The target is a MalT-like TPR region domain-containing protein from Magnoliopsida.

Target sequence: MQPPTPPLATGAAALSAPPPPTTTQSPSSASTRTAAGRRQLLVSGLLLAATGGARAAAAAGGRGEGALVGYDGPVVTEAERAASAAVSQRVGEAVGLLELGRELQARGEFPEALASFTRVVREYADLALSEYARVGRALVLYEIGDRDESIAEMEDVSIALKGYPEIHAALAAALYADKHAALLAENQFAIATLLDPHYTDLTYVRDTKHWPPSLVASLHDFITLS

Starting nanobody, numbered sequentially rather than by an antibody scheme: QLQLVESGGGLVQAGGSMRLSCAASGSYDTFADGWHRQAPGKQRELVAAIRDDFTFYDDSVKGRFTISRDNTKNTVYLQMNSLKVEDTAVYYCARFVRIDGKLRFYWGQGTQVTVSS

All structures and binding effects described here were predicted by computation, and none was measured.

## Mutant 1: F56M

In the starting nanobody, Phe56 of CDR2 lay against target Lys162 and Ile191. F56M was predicted to diminish binding severely. The mutant had no reliable bound pose, suggesting that a flexible hydrophobic chain could not stand in for the flat ring.

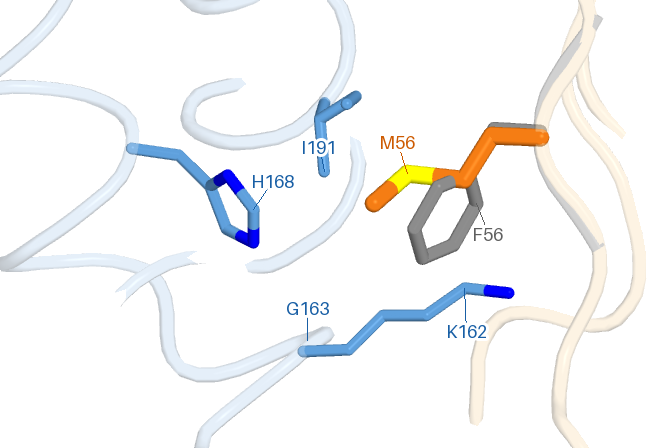
F56M laid onto the earlier pose, with the old side chain gray, the new one orange, and target Lys162, Gly163, His168 and Ile191 blue. Dashes in these pictures mark polar contacts in a single prediction; a bond that most other predictions lack is treated as absent in the text.

## Mutant 2: F31M

Phe31 of CDR1 covered target Glu186, Phe189 and Ala190. With F31M, predicted affinity fell far below that of the start. No convincing complex emerged, possibly because this helical patch needed a broad aromatic face.

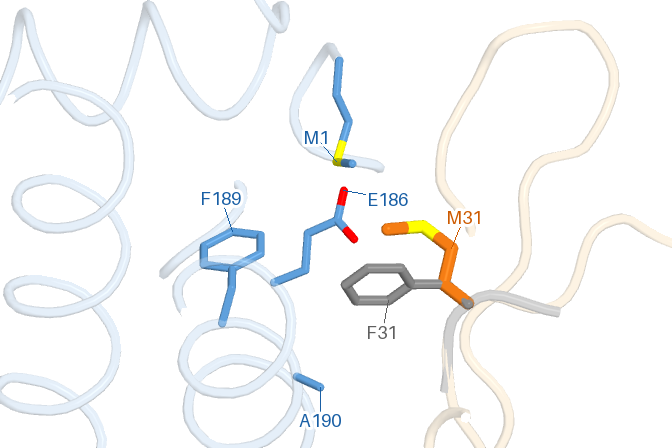
F31M laid onto the earlier pose, near target Glu186, Phe189 and Ala190.

## Mutant 3: D52G

Asp52 of CDR2 had no steady contact with the target. D52G was predicted to boost binding and became the running best. Glycine made no steady contact either, but the pose shifted, bringing binder Phe96 and Phe105 against target Pro197. A more flexible loop or the loss of a charge may have allowed this; the local contacts gave no explanation.

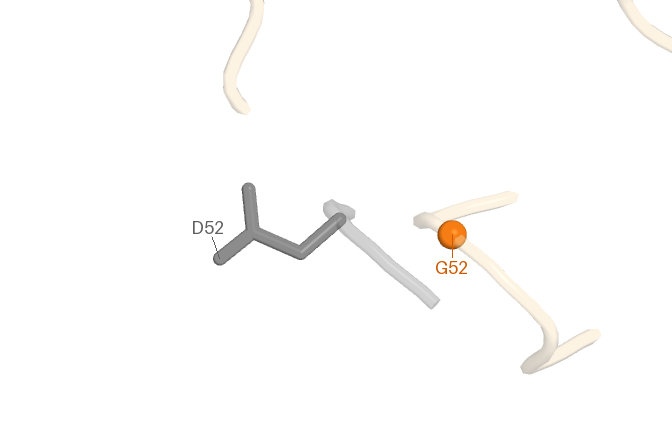
D52G, with no target residue near enough to draw.

## Mutant 4: G34D

Gly34 of CDR1 only grazed target Leu194. Adding G34D to the running best was predicted to be highly damaging. The nanobody could not be placed reliably, probably because a charged side chain was crowded against a hydrophobic residue.

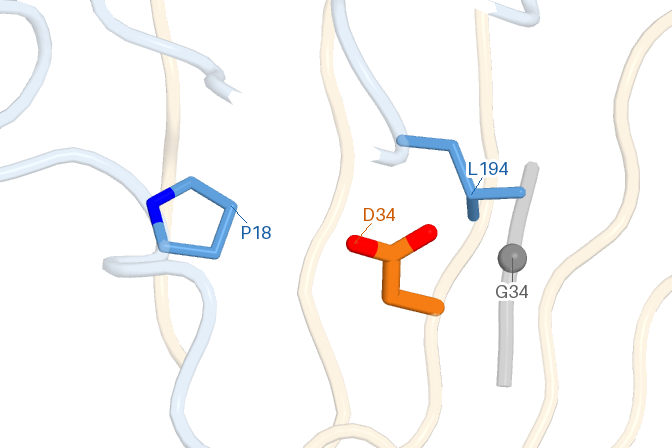
G34D beside target Pro18 and Leu194.

## Mutant 5: F54W

Phe54 of CDR2 rested on target Asn187 and Ile191. The F54W mutant was predicted to bind more weakly than the running best. Tryptophan kept both contacts and reached target Ala190, but the pose moved, so accommodating the larger ring may have cost more than the added contact returned.

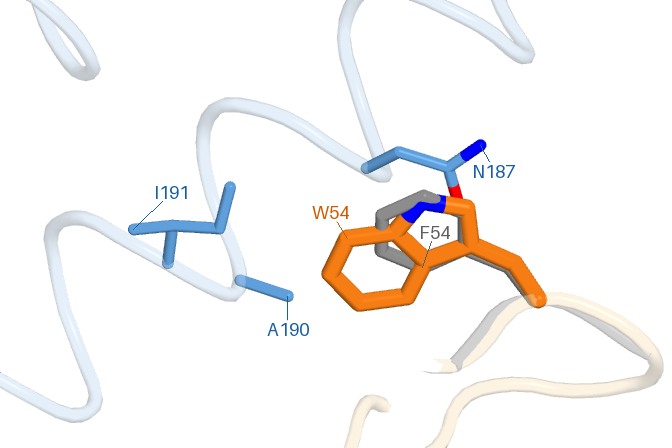
F54W with the old binder laid onto the new pose, near target Asn187, Ala190 and Ile191.

## Mutant 6: F31M with D52G

F31M, now on the D52G background, again replaced the ring that touched target Glu186, Phe189 and Ala190. Predicted affinity fell steeply. Methionine retained only Glu186, and the nanobody shifted, with CDR3 gaining contacts to target Phe189, Ile223 and Leu225. Binder Phe96 left target Leu194, while target Lys162 lost its hydrogen bond to the binder's Tyr57 backbone and its salt bridge to binder Asp59. The ring thus seemed to help seat the whole interface.

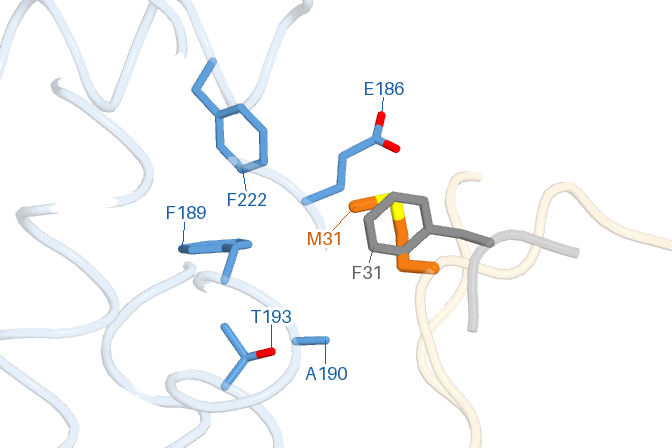
F31M among target Glu186, Phe189, Ala190, Thr193 and Phe222.

## Mutant 7: F105T

In the running best, Phe105 of CDR3 leaned on target Pro197. F105T was predicted to diminish binding sharply. No dependable pose was found, and the small, polar threonine likely offered too little hydrophobic surface to the proline.

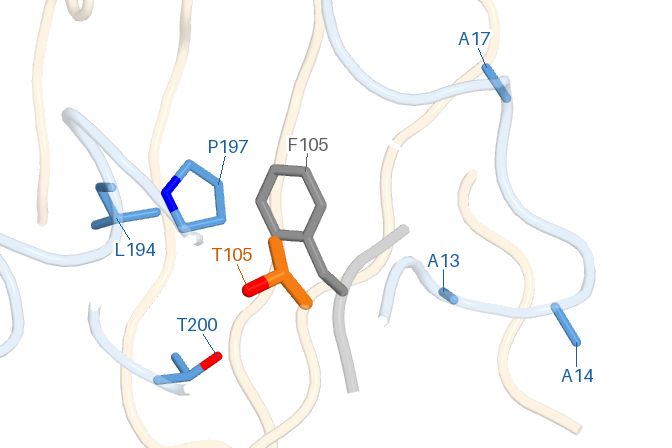
F105T near target Leu194, Pro197 and Thr200.

## Mutant 8: R51N

Arg51 of CDR2 lay against target Glu186 and formed a salt bridge with it. The R51N mutant was predicted to bind far more weakly. Asparagine still touched Glu186, but without the charge pairing, the likeliest cause of the drop. In the shifted pose, binder Tyr57 lost its hydrogen bond to target Lys162. New contacts from binder Phe31 and Arg98 to the target's Phe222, Ile223 and Leu225 patch did not compensate.

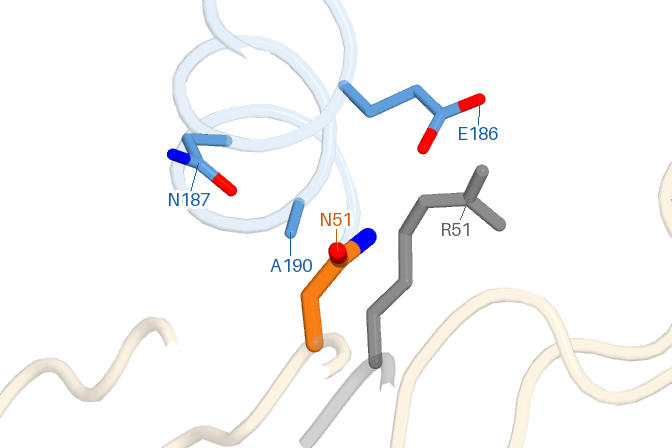
R51N beside target Glu186, Asn187 and Ala190.

## Mutant 9: F56R

F56R replaced the CDR2 ring spanning target Lys162 and Ile191. It was predicted to be strongly damaging. Arginine kept only Ile191, and as the pose moved, the hydrogen bond from binder Tyr57 to target Lys162 disappeared. Repulsion between the arginine and that lysine was a plausible cause, although binder Lys62 also moved away from the same positive charge.

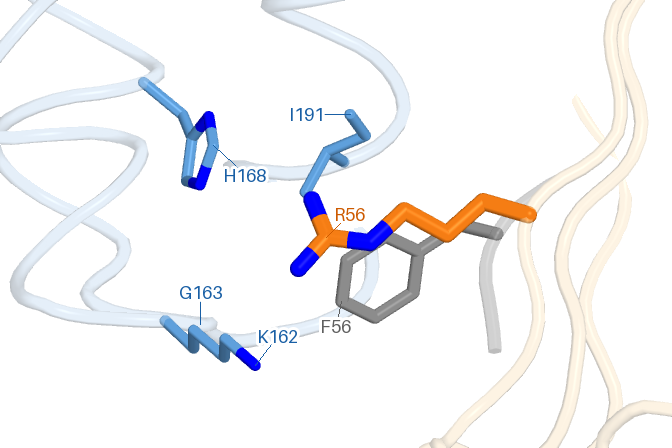
F56R with target Lys162, Gly163, His168 and Ile191.

## Mutant 10: F105L

F105L exchanged the CDR3 ring on target Pro197 for a branched aliphatic side chain. Predicted affinity rose, making D52G+F105L the running best. Leucine held the proline contact in an adjusted pose. Taken with threonine, this suggested that the site needed hydrophobic bulk but not aromaticity, and that leucine fitted more easily.

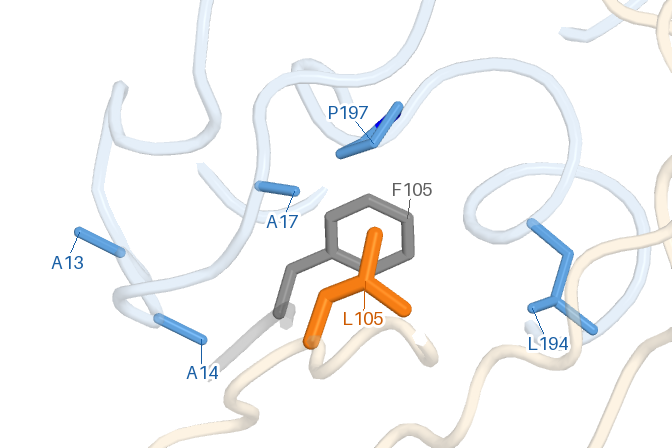
F105L near target Ala13, Ala14, Ala17, Leu194 and Pro197.

## Mutant 11: F96W

Phe96 of CDR3 contacted target Thr193, Leu194 and Thr200. F96W was predicted to be advantageous, and D52G+F96W+F105L became the running best. With a shift in pose, tryptophan covered those three residues plus Pro197 and hydrogen-bonded to both the backbone and side chain of Thr193. Its wider ring and NH donor probably suited this partly polar surface.

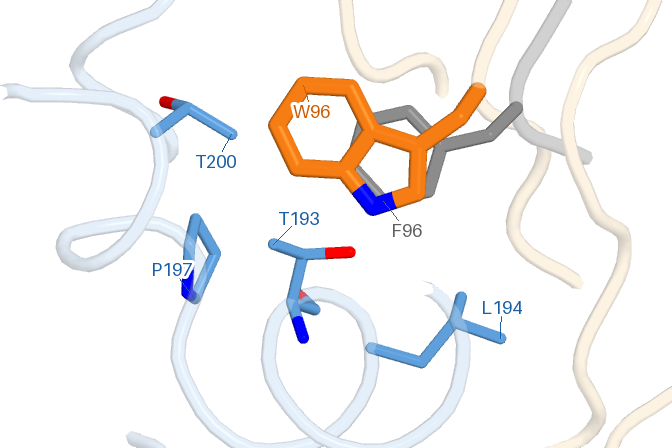
F96W against target Thr193, Leu194, Pro197 and Thr200.

## Mutant 12: F31A

F31A put a methyl group in place of the CDR1 side chain on target Glu186, Phe189 and Ala190. Predicted affinity fell far below that of the new running best. No credible pose remained, which, like both methionine mutants, pointed to a need for the ring.

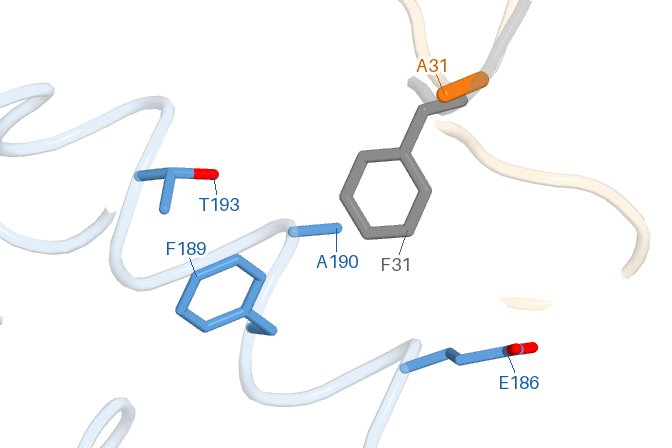
F31A laid onto the earlier pose, near target Glu186, Phe189, Ala190 and Thr193.

## Mutant 13: R104Y

Arg104 of CDR3 made no lasting contact with the target. R104Y was predicted to diminish binding greatly, and the mutant had no reliable pose. The contacts did not explain this, though arginine may have supported the loop's shape.

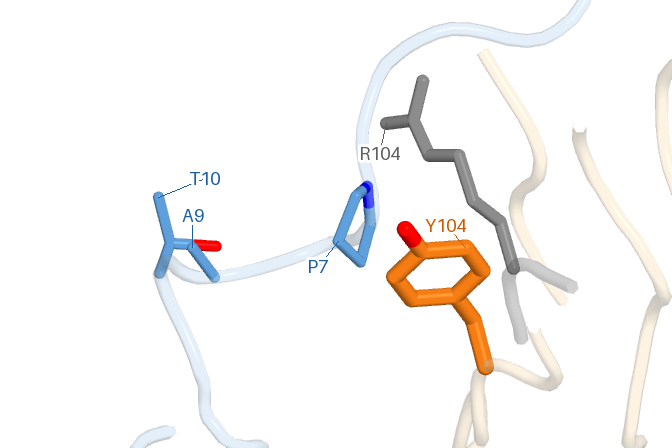
R104Y near target Pro7, Ala9 and Thr10.

## Mutant 14: F54T

F54T placed a small polar residue where the CDR2 ring met target Asn187 and Ile191. The mutant was predicted to bind much more weakly and gave no convincing complex. With tryptophan apparently too large and threonine too small or polar, phenylalanine seemed the closest fit.

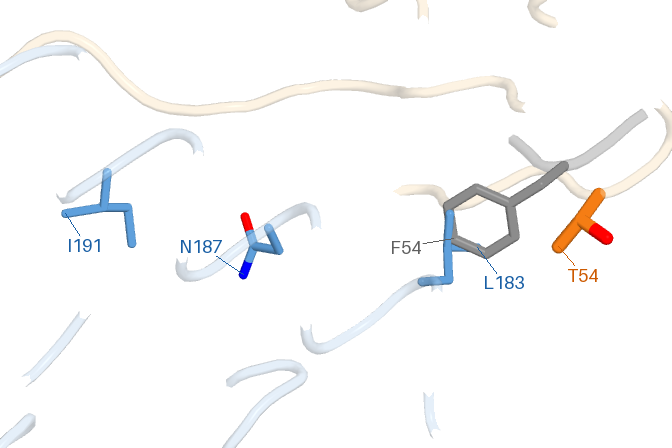
F54T beside target Leu183, Asn187 and Ile191.

## Mutant 15: F56W

F56W enlarged the CDR2 ring lying on target Lys162 and Ile191. It was predicted to be tolerated, with binding about unchanged, and was not carried forward. Tryptophan kept both contacts and added target Gly163, while the shifted pose cost binder His36 its packing against target Leu194. Set beside methionine and arginine, this implied that an aromatic face mattered more than its exact size.

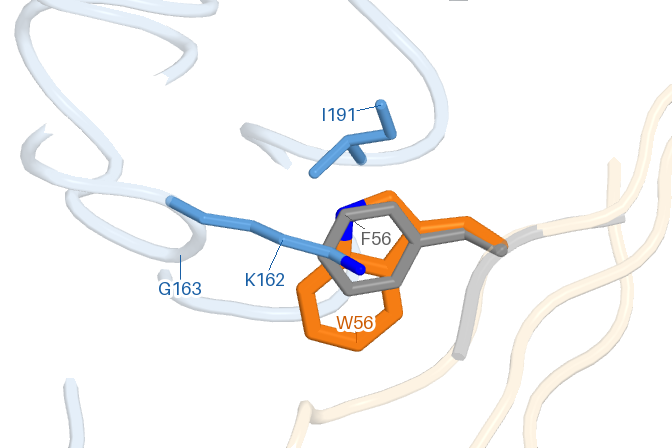
F56W with target Lys162, Gly163 and Ile191.

## Mutant 16: R51Y

R51Y replaced the CDR2 arginine paired with target Glu186. Predicted affinity fell markedly. Tyrosine instead touched target Ile191, and the nanobody adopted a different pose. As with asparagine, losing the salt bridge was the likely reason.

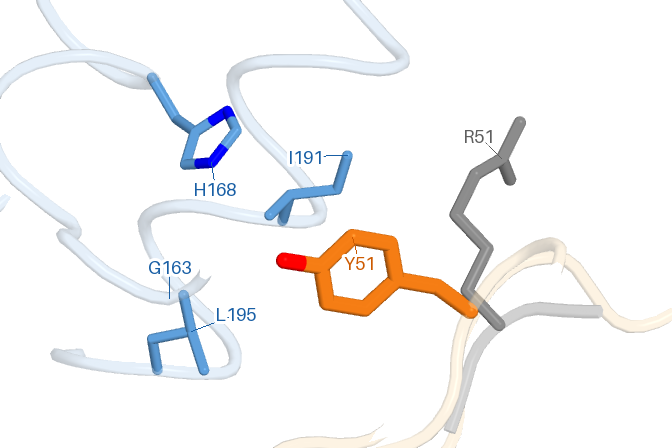
R51Y with the old binder laid onto the new pose, near target Gly163, His168, Ile191 and Leu195.

## The best design and what the target favored

The best of the series was D52G+F96W+F105L, predicted to bind far more tightly than the start through a confidently modelled interface.

Its sequence: QLQLVESGGGLVQAGGSMRLSCAASGSYDTFADGWHRQAPGKQRELVAAIRGDFTFYDDSVKGRFTISRDNTKNTVYLQMNSLKVEDTAVYYCARWVRIDGKLRLYWGQGTQVTVSS

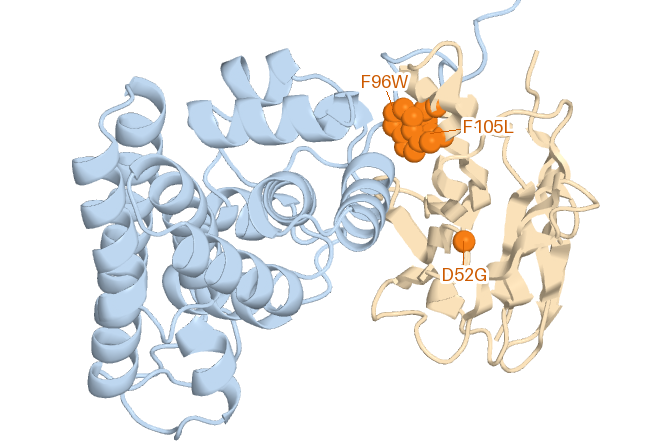
The final complex, with the target pale blue, the binder pale orange and the side chains that differ from the start as orange spheres.

The predictions favored a binder that covered the target's helical surface from Glu186 to Thr200 with mostly hydrophobic side chains. They preferred phenylalanine at binder positions 31 and 54, a hydrogen-bonding tryptophan at 96, leucine at 105 against target Pro197, and either phenylalanine or tryptophan at 56. Salt bridges joined binder Arg51 to target Glu186 and binder Asp59 to target Lys162. Binder Tyr57 also held Lys162, and framework His36 and Leu46 engaged target Leu194, but neither these three nor Asp59 was varied. Glycine was preferred to aspartate at binder position 52.

The predictions argued against removing the binder's rings at 31, 54 or 56, enlarging the one at 54, neutralizing Arg51, or placing aspartate at 34 or threonine at 105. They also favored keeping Arg104 over tyrosine, a reminder that a residue with no steady target contact is not necessarily free to change.